Replacements in a nanobody against an NTF2 family protein

The target is a nuclear transport factor 2 family protein from Sciscionella.

Target sequence: MSNTPNAGQVLRNCVELLEQGQFTEAIERYYADDVVVEHAFGIADPSRWEGKRALLEHLANAGPSTAREFHVRNVVLYEGADPEVAIVEWDTEGVSAVGKPFKAANLLVARVRGGRIVHSRDYHDHLRLAAANDALPGLVEALS

Starting nanobody, numbered sequentially rather than by an antibody scheme: EVQLVESGGGLVQAGGSLRLSCVASGITENLYAAAWYRQPPGNERDWVATISGIMGRPADSVKGRFTVSRDNAKNTLYLQMNSLEPEDTATYYCWDFGLFIWGQGTLVTVSS

Predicted structure:
Amino acid sequence: MSNTPNAGQVLRNCVELLEQGQFTEAIERYYADDVVVEHAFGIADPSRWEGKRALLEHLANAGPSTAREFHVRNVVLYEGADPEVAIVEWDTEGVSAVGKPFKAANLLVARVRGGRIVHSRDYHDHLRLAAANDALPGLVEALS
Amino acid sequence: EVQLVESGGGLVQAGGSLRLSCVASGITENLYAAAWYRQPPGNERDWVATISGIMGRPADSVKGRFTVSRDNAKNTLYLQMNSLEPEDTATYYCWDFGLFIWGQGTLVTVSS
């Protein structure tokens, strides 16, 4: 008799790869092909990716890939009453492309079906990321 | 791979004009929220102008002389710089708030 993993187990396995900096492999293994990912605090429009391939292309070009140092720390997983939903929070620490140290908090809320993430709503600290890149004044204007 | 590529820099006499471009290669939809910064020799990067959607806003120090704009069909951000002064000498960088990345910069030198 086989067991279908719940959201907590799937996200735990995904997080182990994220802690190792293996973001591409985490997405390849644990995200559905038709996943929807959105950045709740996203500045651009859209800040939403429909499909695994779109997400992988974004990740390949996003700021974490250009940081001089980038580490995932302090991962905490939460499971709730809905077995399809799990929450993970973590810190990112590193050195930006312009050489400034940073630490930023992150969280995502994932829905899992069929052993894969089908929806993720991601919360990133875009203010601290902009500040670490010396881009905060422009962000203030973008939101005004 | 997506990169931001700035161009249009060069040597210009004081009072002259230049138009800088920033192209986001490898994607057709971006630069919705983007900005120009500049780094004078030996100094930190200074914000120059931001565009978000259709609204462009220059920094007070260049208001009236610089205009930021975007051509969505070409996925290109522009900075029109008029009435250039020697103090505008800097490397000019494009920044994208969708990807949180910098371009590599284009040098503008304004001679007296």

All structures and binding effects described here are computed predictions, and none has been measured.

Trial 1 makes the replacements G98->K + F100->P in the nanobody's CDR3 loop, and the variant is predicted to bind far more weakly. In the starting design, G98 grazes target A44 and H58, while F100 lies against target H126, L129 and A130. The variant has no reliable modelled pose. Lysine may lack room and proline may distort the loop, but their effects cannot be separated. The starting design remains the parent sequence, the best so far.

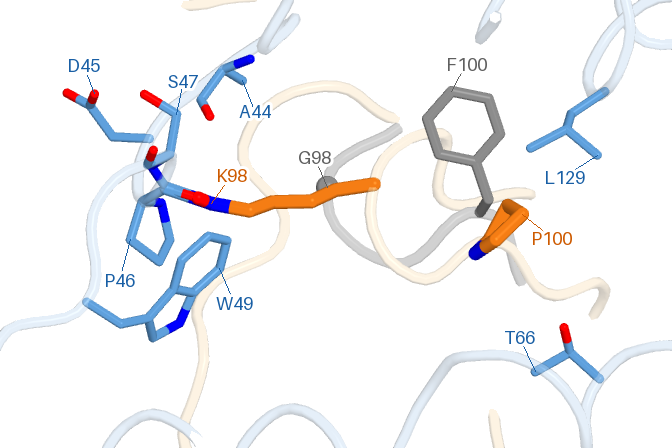
G98->K and F100->P near target A44, D45, T66 and L129, with old side chains gray, new ones orange and target residues blue. These views use one predicted model apiece and draw its polar contacts as dashes; the discussion ignores those that don't recur across predictions.

In trial 2, Y32->W + T50->Y is predicted to be severely damaging. Y32, in CDR1, rests on target A44 and D45. T50, in CDR2, hydrogen-bonds to the backbone of target G138 and touches E141 and A142. No convincing complex emerges, perhaps because a tyrosine cannot fit where threonine sits so close to the target helix.

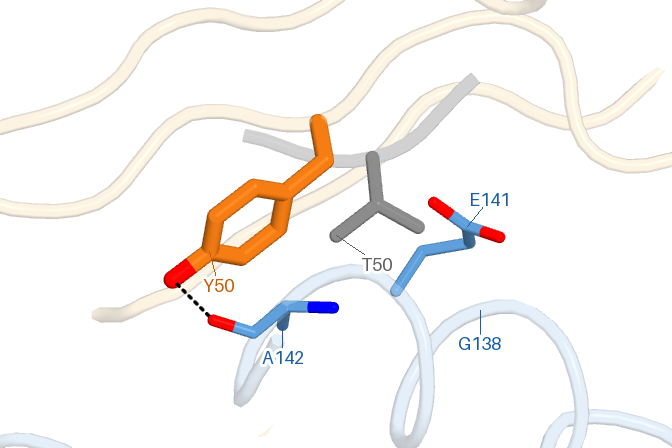
T50->Y with target G138, E141 and A142.

Trial 3 introduces A33->F + F97->Y, and this design is predicted to bind more tightly. In CDR1, A33 hardly reaches the target, whereas F33 packs against target I43 and A44. In CDR3, Y97 keeps the old ring's contacts with target I43, G138 and L139, trades A142 for A135, and hydrogen-bonds to the backbone of A135 and L139.

Tyrosine plausibly suits this site because its ring covers nonpolar surface while its hydroxyl finds backbone partners. Either replacement could supply the gain, which comes despite some lost contacts at nanobody V2 and T50. Both are carried into the new parent sequence.

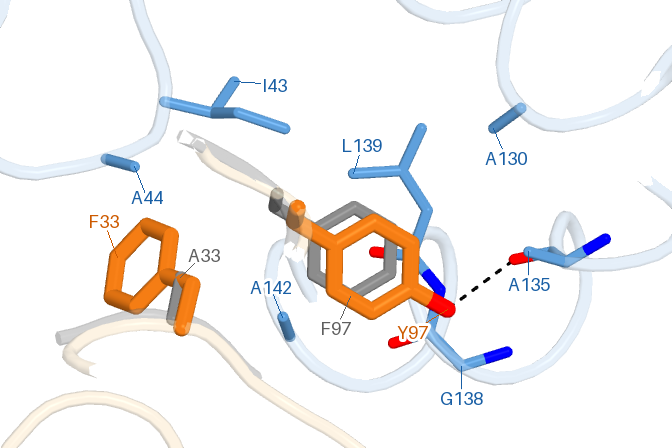
A33->F and F97->Y among target I43, A44, A135, G138 and L139.

With T28->M + F100->R, trial 4 is predicted to bind more weakly than its parent. T28, in CDR1, only brushes target E57, and methionine finds no stable partner. R100 hydrogen-bonds to target H126 and still touches L129, but loses A130. The backbone hydrogen bond between nanobody L99 and target G63 also goes, as do contacts from nanobody E29. A charged side chain may be a poor exchange for a ring on this largely nonpolar patch.

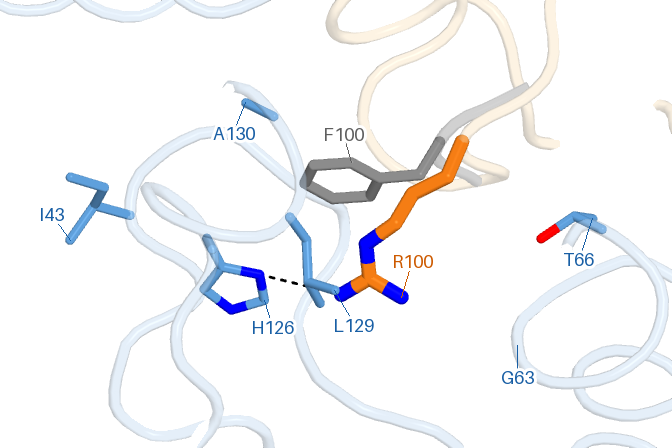
F100->R beside target H126, L129 and A130.

The charge reversals of trial 5, E29->R + R57->E, are predicted to be damaging. In CDR1, E29 hydrogen-bonds to target W49 and H58; arginine bonds to the backbone of D45 instead, while staying against P46. In CDR2, R57 forms a salt bridge with target E141, which the like-charged glutamate scarcely touches. L99 again loses its bond to target G63. Any of these losses could contribute.

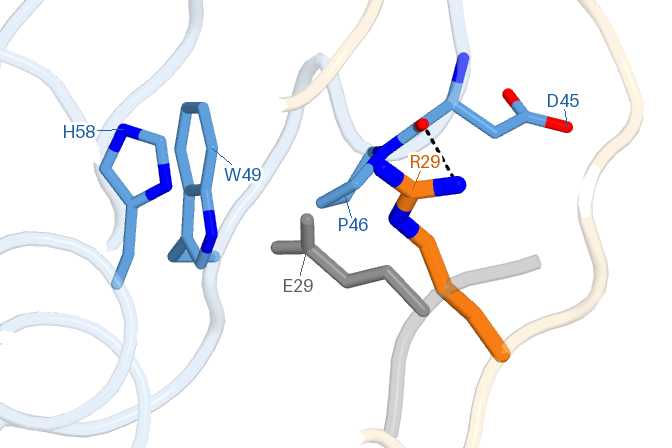
E29->R with target D45, P46, W49 and H58.

Trial 6 tests F33->W + F100->E, and weaker binding is predicted. The larger W33 leaves target I43, keeps A44 and reaches A142 and L143. E100 behaves like the earlier arginine, bonding to target H126 and keeping L129 but losing A130. Since opposite charges give the same pattern, the missing ring may matter more than the sign of the charge, although each came with a second replacement.

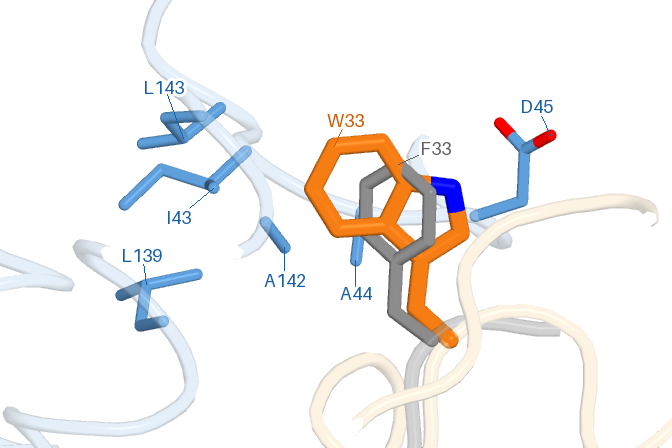
F33->W among target I43, A44, A142 and L143.

For trial 7, G26->S + E29->Y + R57->D + Y97->H, the prediction is much weaker binding. G26 has no lasting target contact, but the other replacements put at risk the hydrogen bonds of E29, the salt bridge of R57 and the site filled by Y97. Histidine is probably too short to reproduce tyrosine's backbone bonds. Without a dependable pose, the cause stays open.

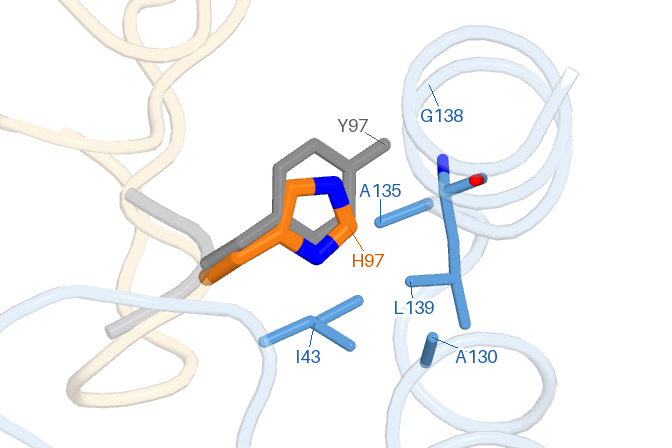
Y97->H with target I43, A135, G138 and L139.

Trial 8 combines F33->I + R57->N + Y97->W + F100->L and is predicted to be very damaging. The parent's rings at 33 and 97 both meet target I43, and F100 covers target L129 and A130. Their substitutes are hydrophobic too, yet no credible pose results. Shape may matter as much as hydrophobicity, though the removal of R57's charge complicates that reading.

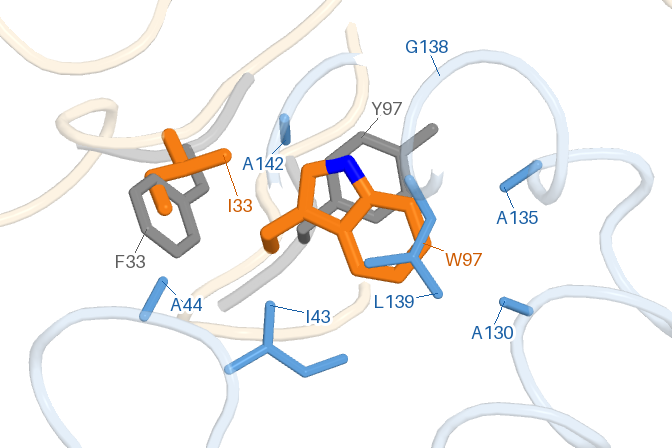
F33->I and Y97->W near target I43, A44, A135 and L139.

In trial 9, Y32->F + Y97->R is predicted to bind far more weakly. Position 32, which rests on target D45, loses only a hydroxyl. Position 97 gains a charge where the parent has a ring between target I43 and L139. That makes arginine the likelier culprit, but the modelled complex is too uncertain to confirm it.

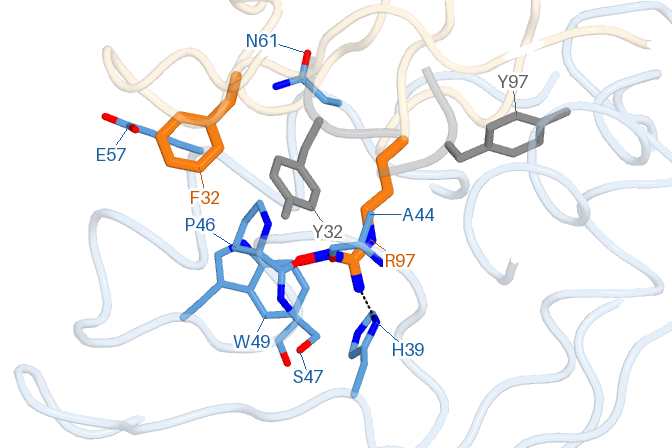
Y32->F and Y97->R, drawn with target H39, A44, P46 and W49.

The single replacement of trial 10, T28->A, is predicted to be tolerated, with essentially no change in binding. Threonine and alanine both just skim target E57, so the threonine side chain appears to contribute little. Elsewhere, nanobody V2 gains a backbone bond to target N61 and Y32 loses its packing on target D45. The parent sequence keeps T28.

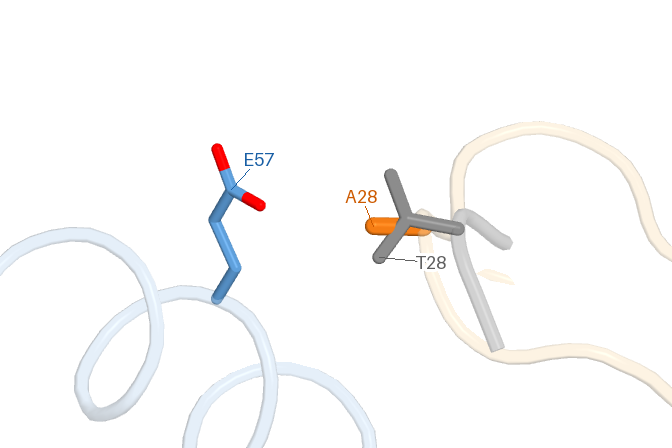
T28->A beside target E57.

Trial 11 makes T50->I + Y97->Q + F100->N + I101->L, a set predicted to be severely damaging. Isoleucine lacks the hydroxyl that T50 can offer to the backbone of target G138, and small amides replace both CDR3 rings. I101 has only marginal contact around target N61 and T66. No trustworthy pose is found, plausibly because so much nonpolar packing is removed.

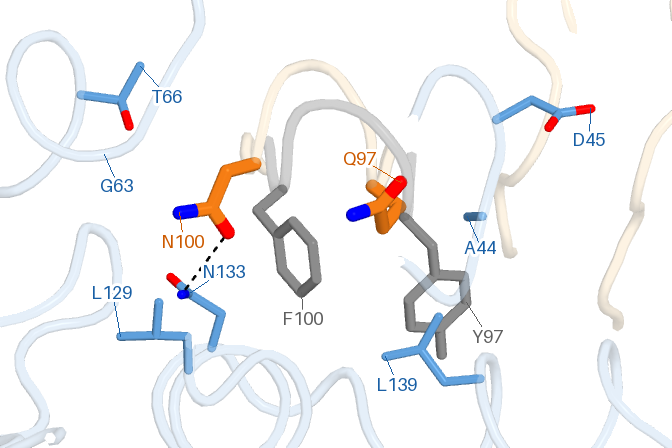
Y97->Q and F100->N, drawn with target A44, T66, L129 and L139.

Much weaker binding is predicted for trial 12, F33->N + G98->S + L99->D + F100->Y. In the parent, L99 lies against target N61 and pairs its backbone with G63, while F33 covers target I43 and A44. All four replacements add polarity, which may be costly to bury. The pose is unreliable, so even the modest step to tyrosine at 100 cannot be judged alone.

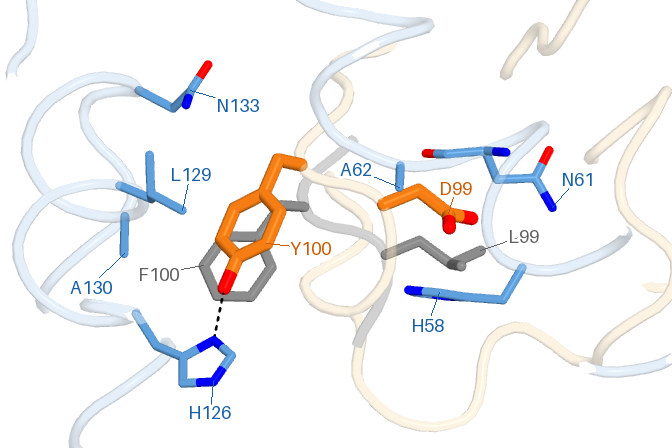
L99->D and F100->Y near target H58, N61, H126 and L129.

Trial 13, T28->I + E29->D, is predicted to be tolerated, binding about as well as the parent. I28 packs against target E57, while the shorter D29 gives up glutamate's contacts with target P46, W49 and H58. Either those contacts are worth little, or the new packing and small gains at nanobody V2 and L99 compensate. Neither replacement is kept.

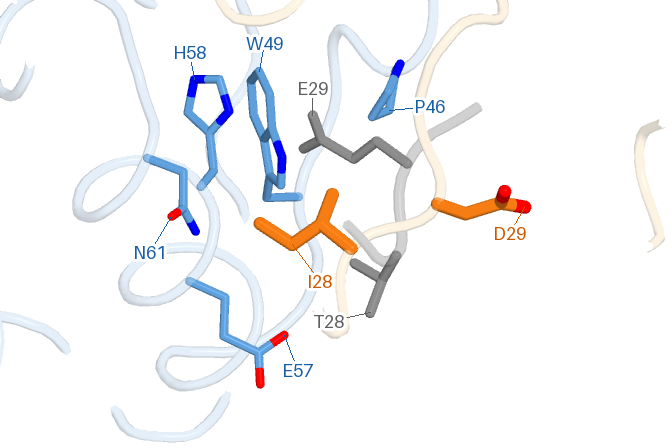
T28->I and E29->D with target P46, W49, E57 and H58.

In trial 14, Y32->E is predicted to be advantageous. Tyrosine packs against target D45, whereas glutamate hardly touches it and carries the same charge. Nanobody F100 gains contact with target I43, but W47 and T50 lose some packing and R57 loses its salt bridge to target E141. These contacts do not readily explain the gain. Because it is the only replacement, E32 earns the credit, and it enters the parent sequence.

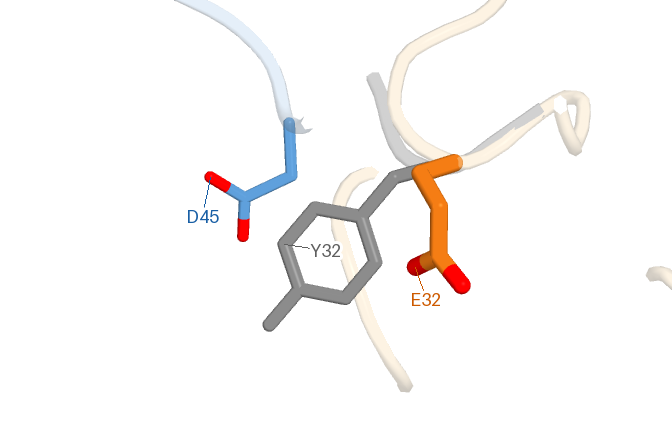
Y32->E next to target D45.

Trial 15 brings G26->R + A34->M in CDR1 together with S52->N + G56->I in CDR2, and the design is predicted to bind more tightly. G26 had brushed target N61, but none of the new side chains makes steady contact with the target. Instead, nanobody Q3 takes over from V2 against target N61, M55 meets target A142, and L99 packs on target H58. The effect may be indirect, through loop shape, and no single replacement can be credited. All four join the parent sequence.

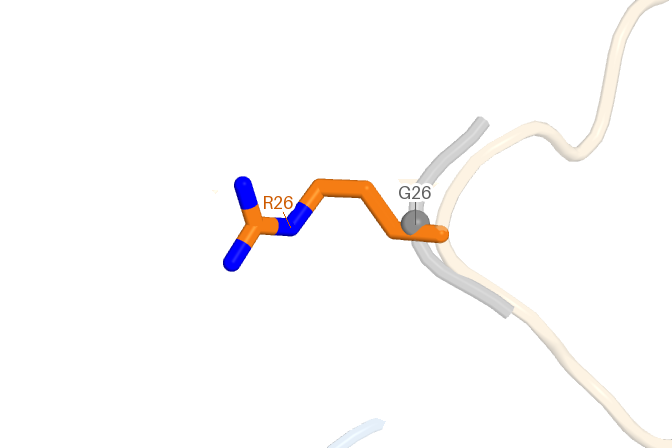
G26->R, with no target residue near enough to be drawn.

Trial 16 enlarges two rings with F33->W + Y97->W and is predicted to bind far more weakly. W33 keeps target I43 and A44 but exchanges L139 and A142 for L143. W97 still packs against target I43, A135 and L139, yet makes neither of tyrosine's backbone hydrogen bonds. Nanobody T50 also loses its bond to target G138. The extra bulk seems to disturb a close fit along this helix.

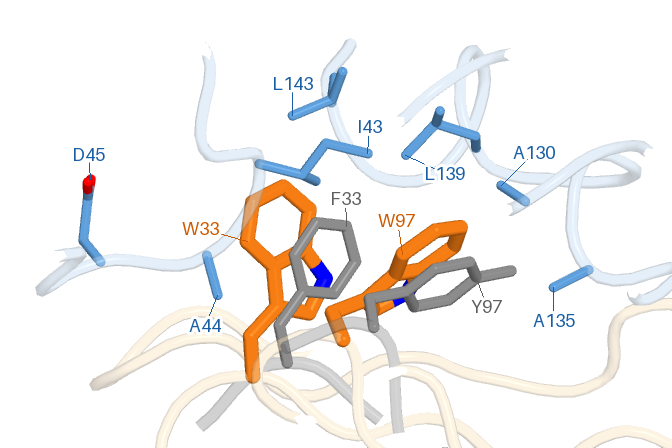
F33->W and Y97->W among target I43, A44, A135, L139 and L143.

The replacements in trial 17, F33->K + T50->I + Y97->I + F100->P, are predicted to be highly damaging. They remove the rings that gather around target I43 in the parent, along with the hydroxyls at 50 and 97. Little of that nonpolar cluster would be left, and the variant has no well-defined pose.

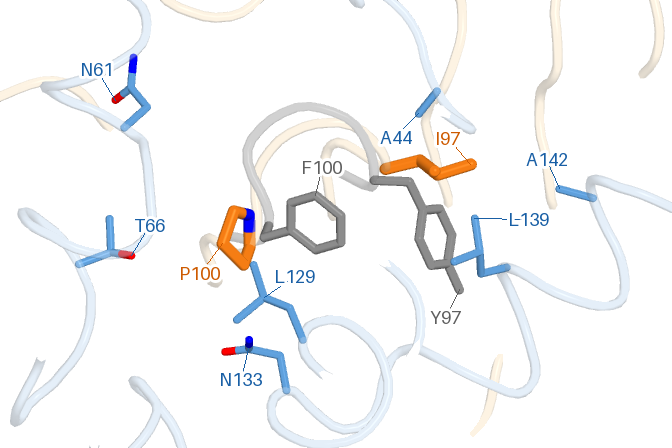
Y97->I and F100->P, drawn with target A44, L129, L139 and A142.

Trial 18, I27->A + Y97->K + L99->N + F100->W, is predicted to bind much more weakly. In the parent, I27 of CDR1 and L99 both pack against target N61, and their substitutes offer less nonpolar surface. Lysine brings a charge into the tyrosine site, and tryptophan may crowd target L129 and A130. With no reliable pose, these remain inferences.

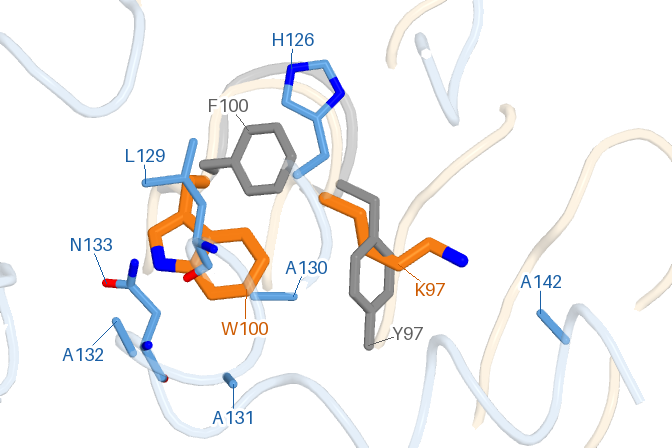
Y97->K and F100->W overlaid on the parent's pose, near target H126, L129, A130 and N133.

The best design overall comes from trial 15. It carries G26->R + Y32->E + A33->F + A34->M + S52->N + G56->I + F97->Y, has a confidently modelled interface, and is predicted to bind far more tightly than the starting nanobody.

Final sequence: EVQLVESGGGLVQAGGSLRLSCVASRITENLEFMAWYRQPPGNERDWVATINGIMIRPADSVKGRFTVSRDNAKNTLYLQMNSLEPEDTATYYCWDYGLFIWGQGTLVTVSS

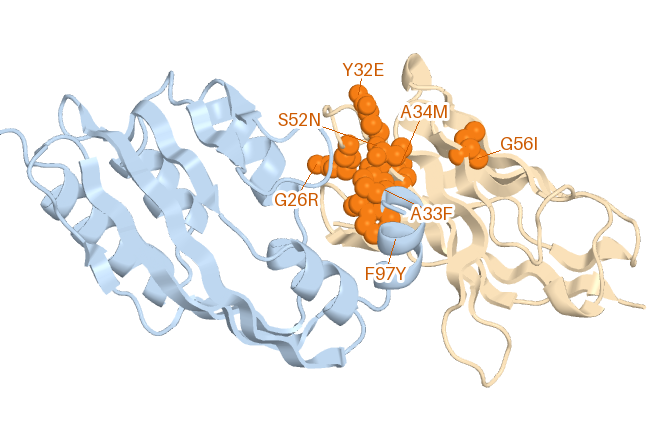
The final complex, with the target pale blue, the nanobody pale orange and side chains that differ from the start as orange spheres.

The predictions favor a binder that gathers aromatic rings around target I43 and the neighboring helices. They favor phenylalanine at nanobody position 33, tyrosine at 97 to reach the backbone of target A135 and L139, and phenylalanine at 100 over target H126, L129 and A130. The best design also keeps a small hydroxyl side chain at 50, glycine at 98, leucine at 99 and arginine at 57, facing target E141. Framework residues Y37, W47, W95 and W102 cover the target from N133 to E141, although no trial varies them.

Position 28 appears permissive, and position 32 is predicted to do better with glutamate than tyrosine. Replacements outside the contact surface can also help. The predictions disfavor tryptophan at 33 or 97, charges at 97 or 100, and loss of the rings, with the caution that each of these was tested only alongside other replacements.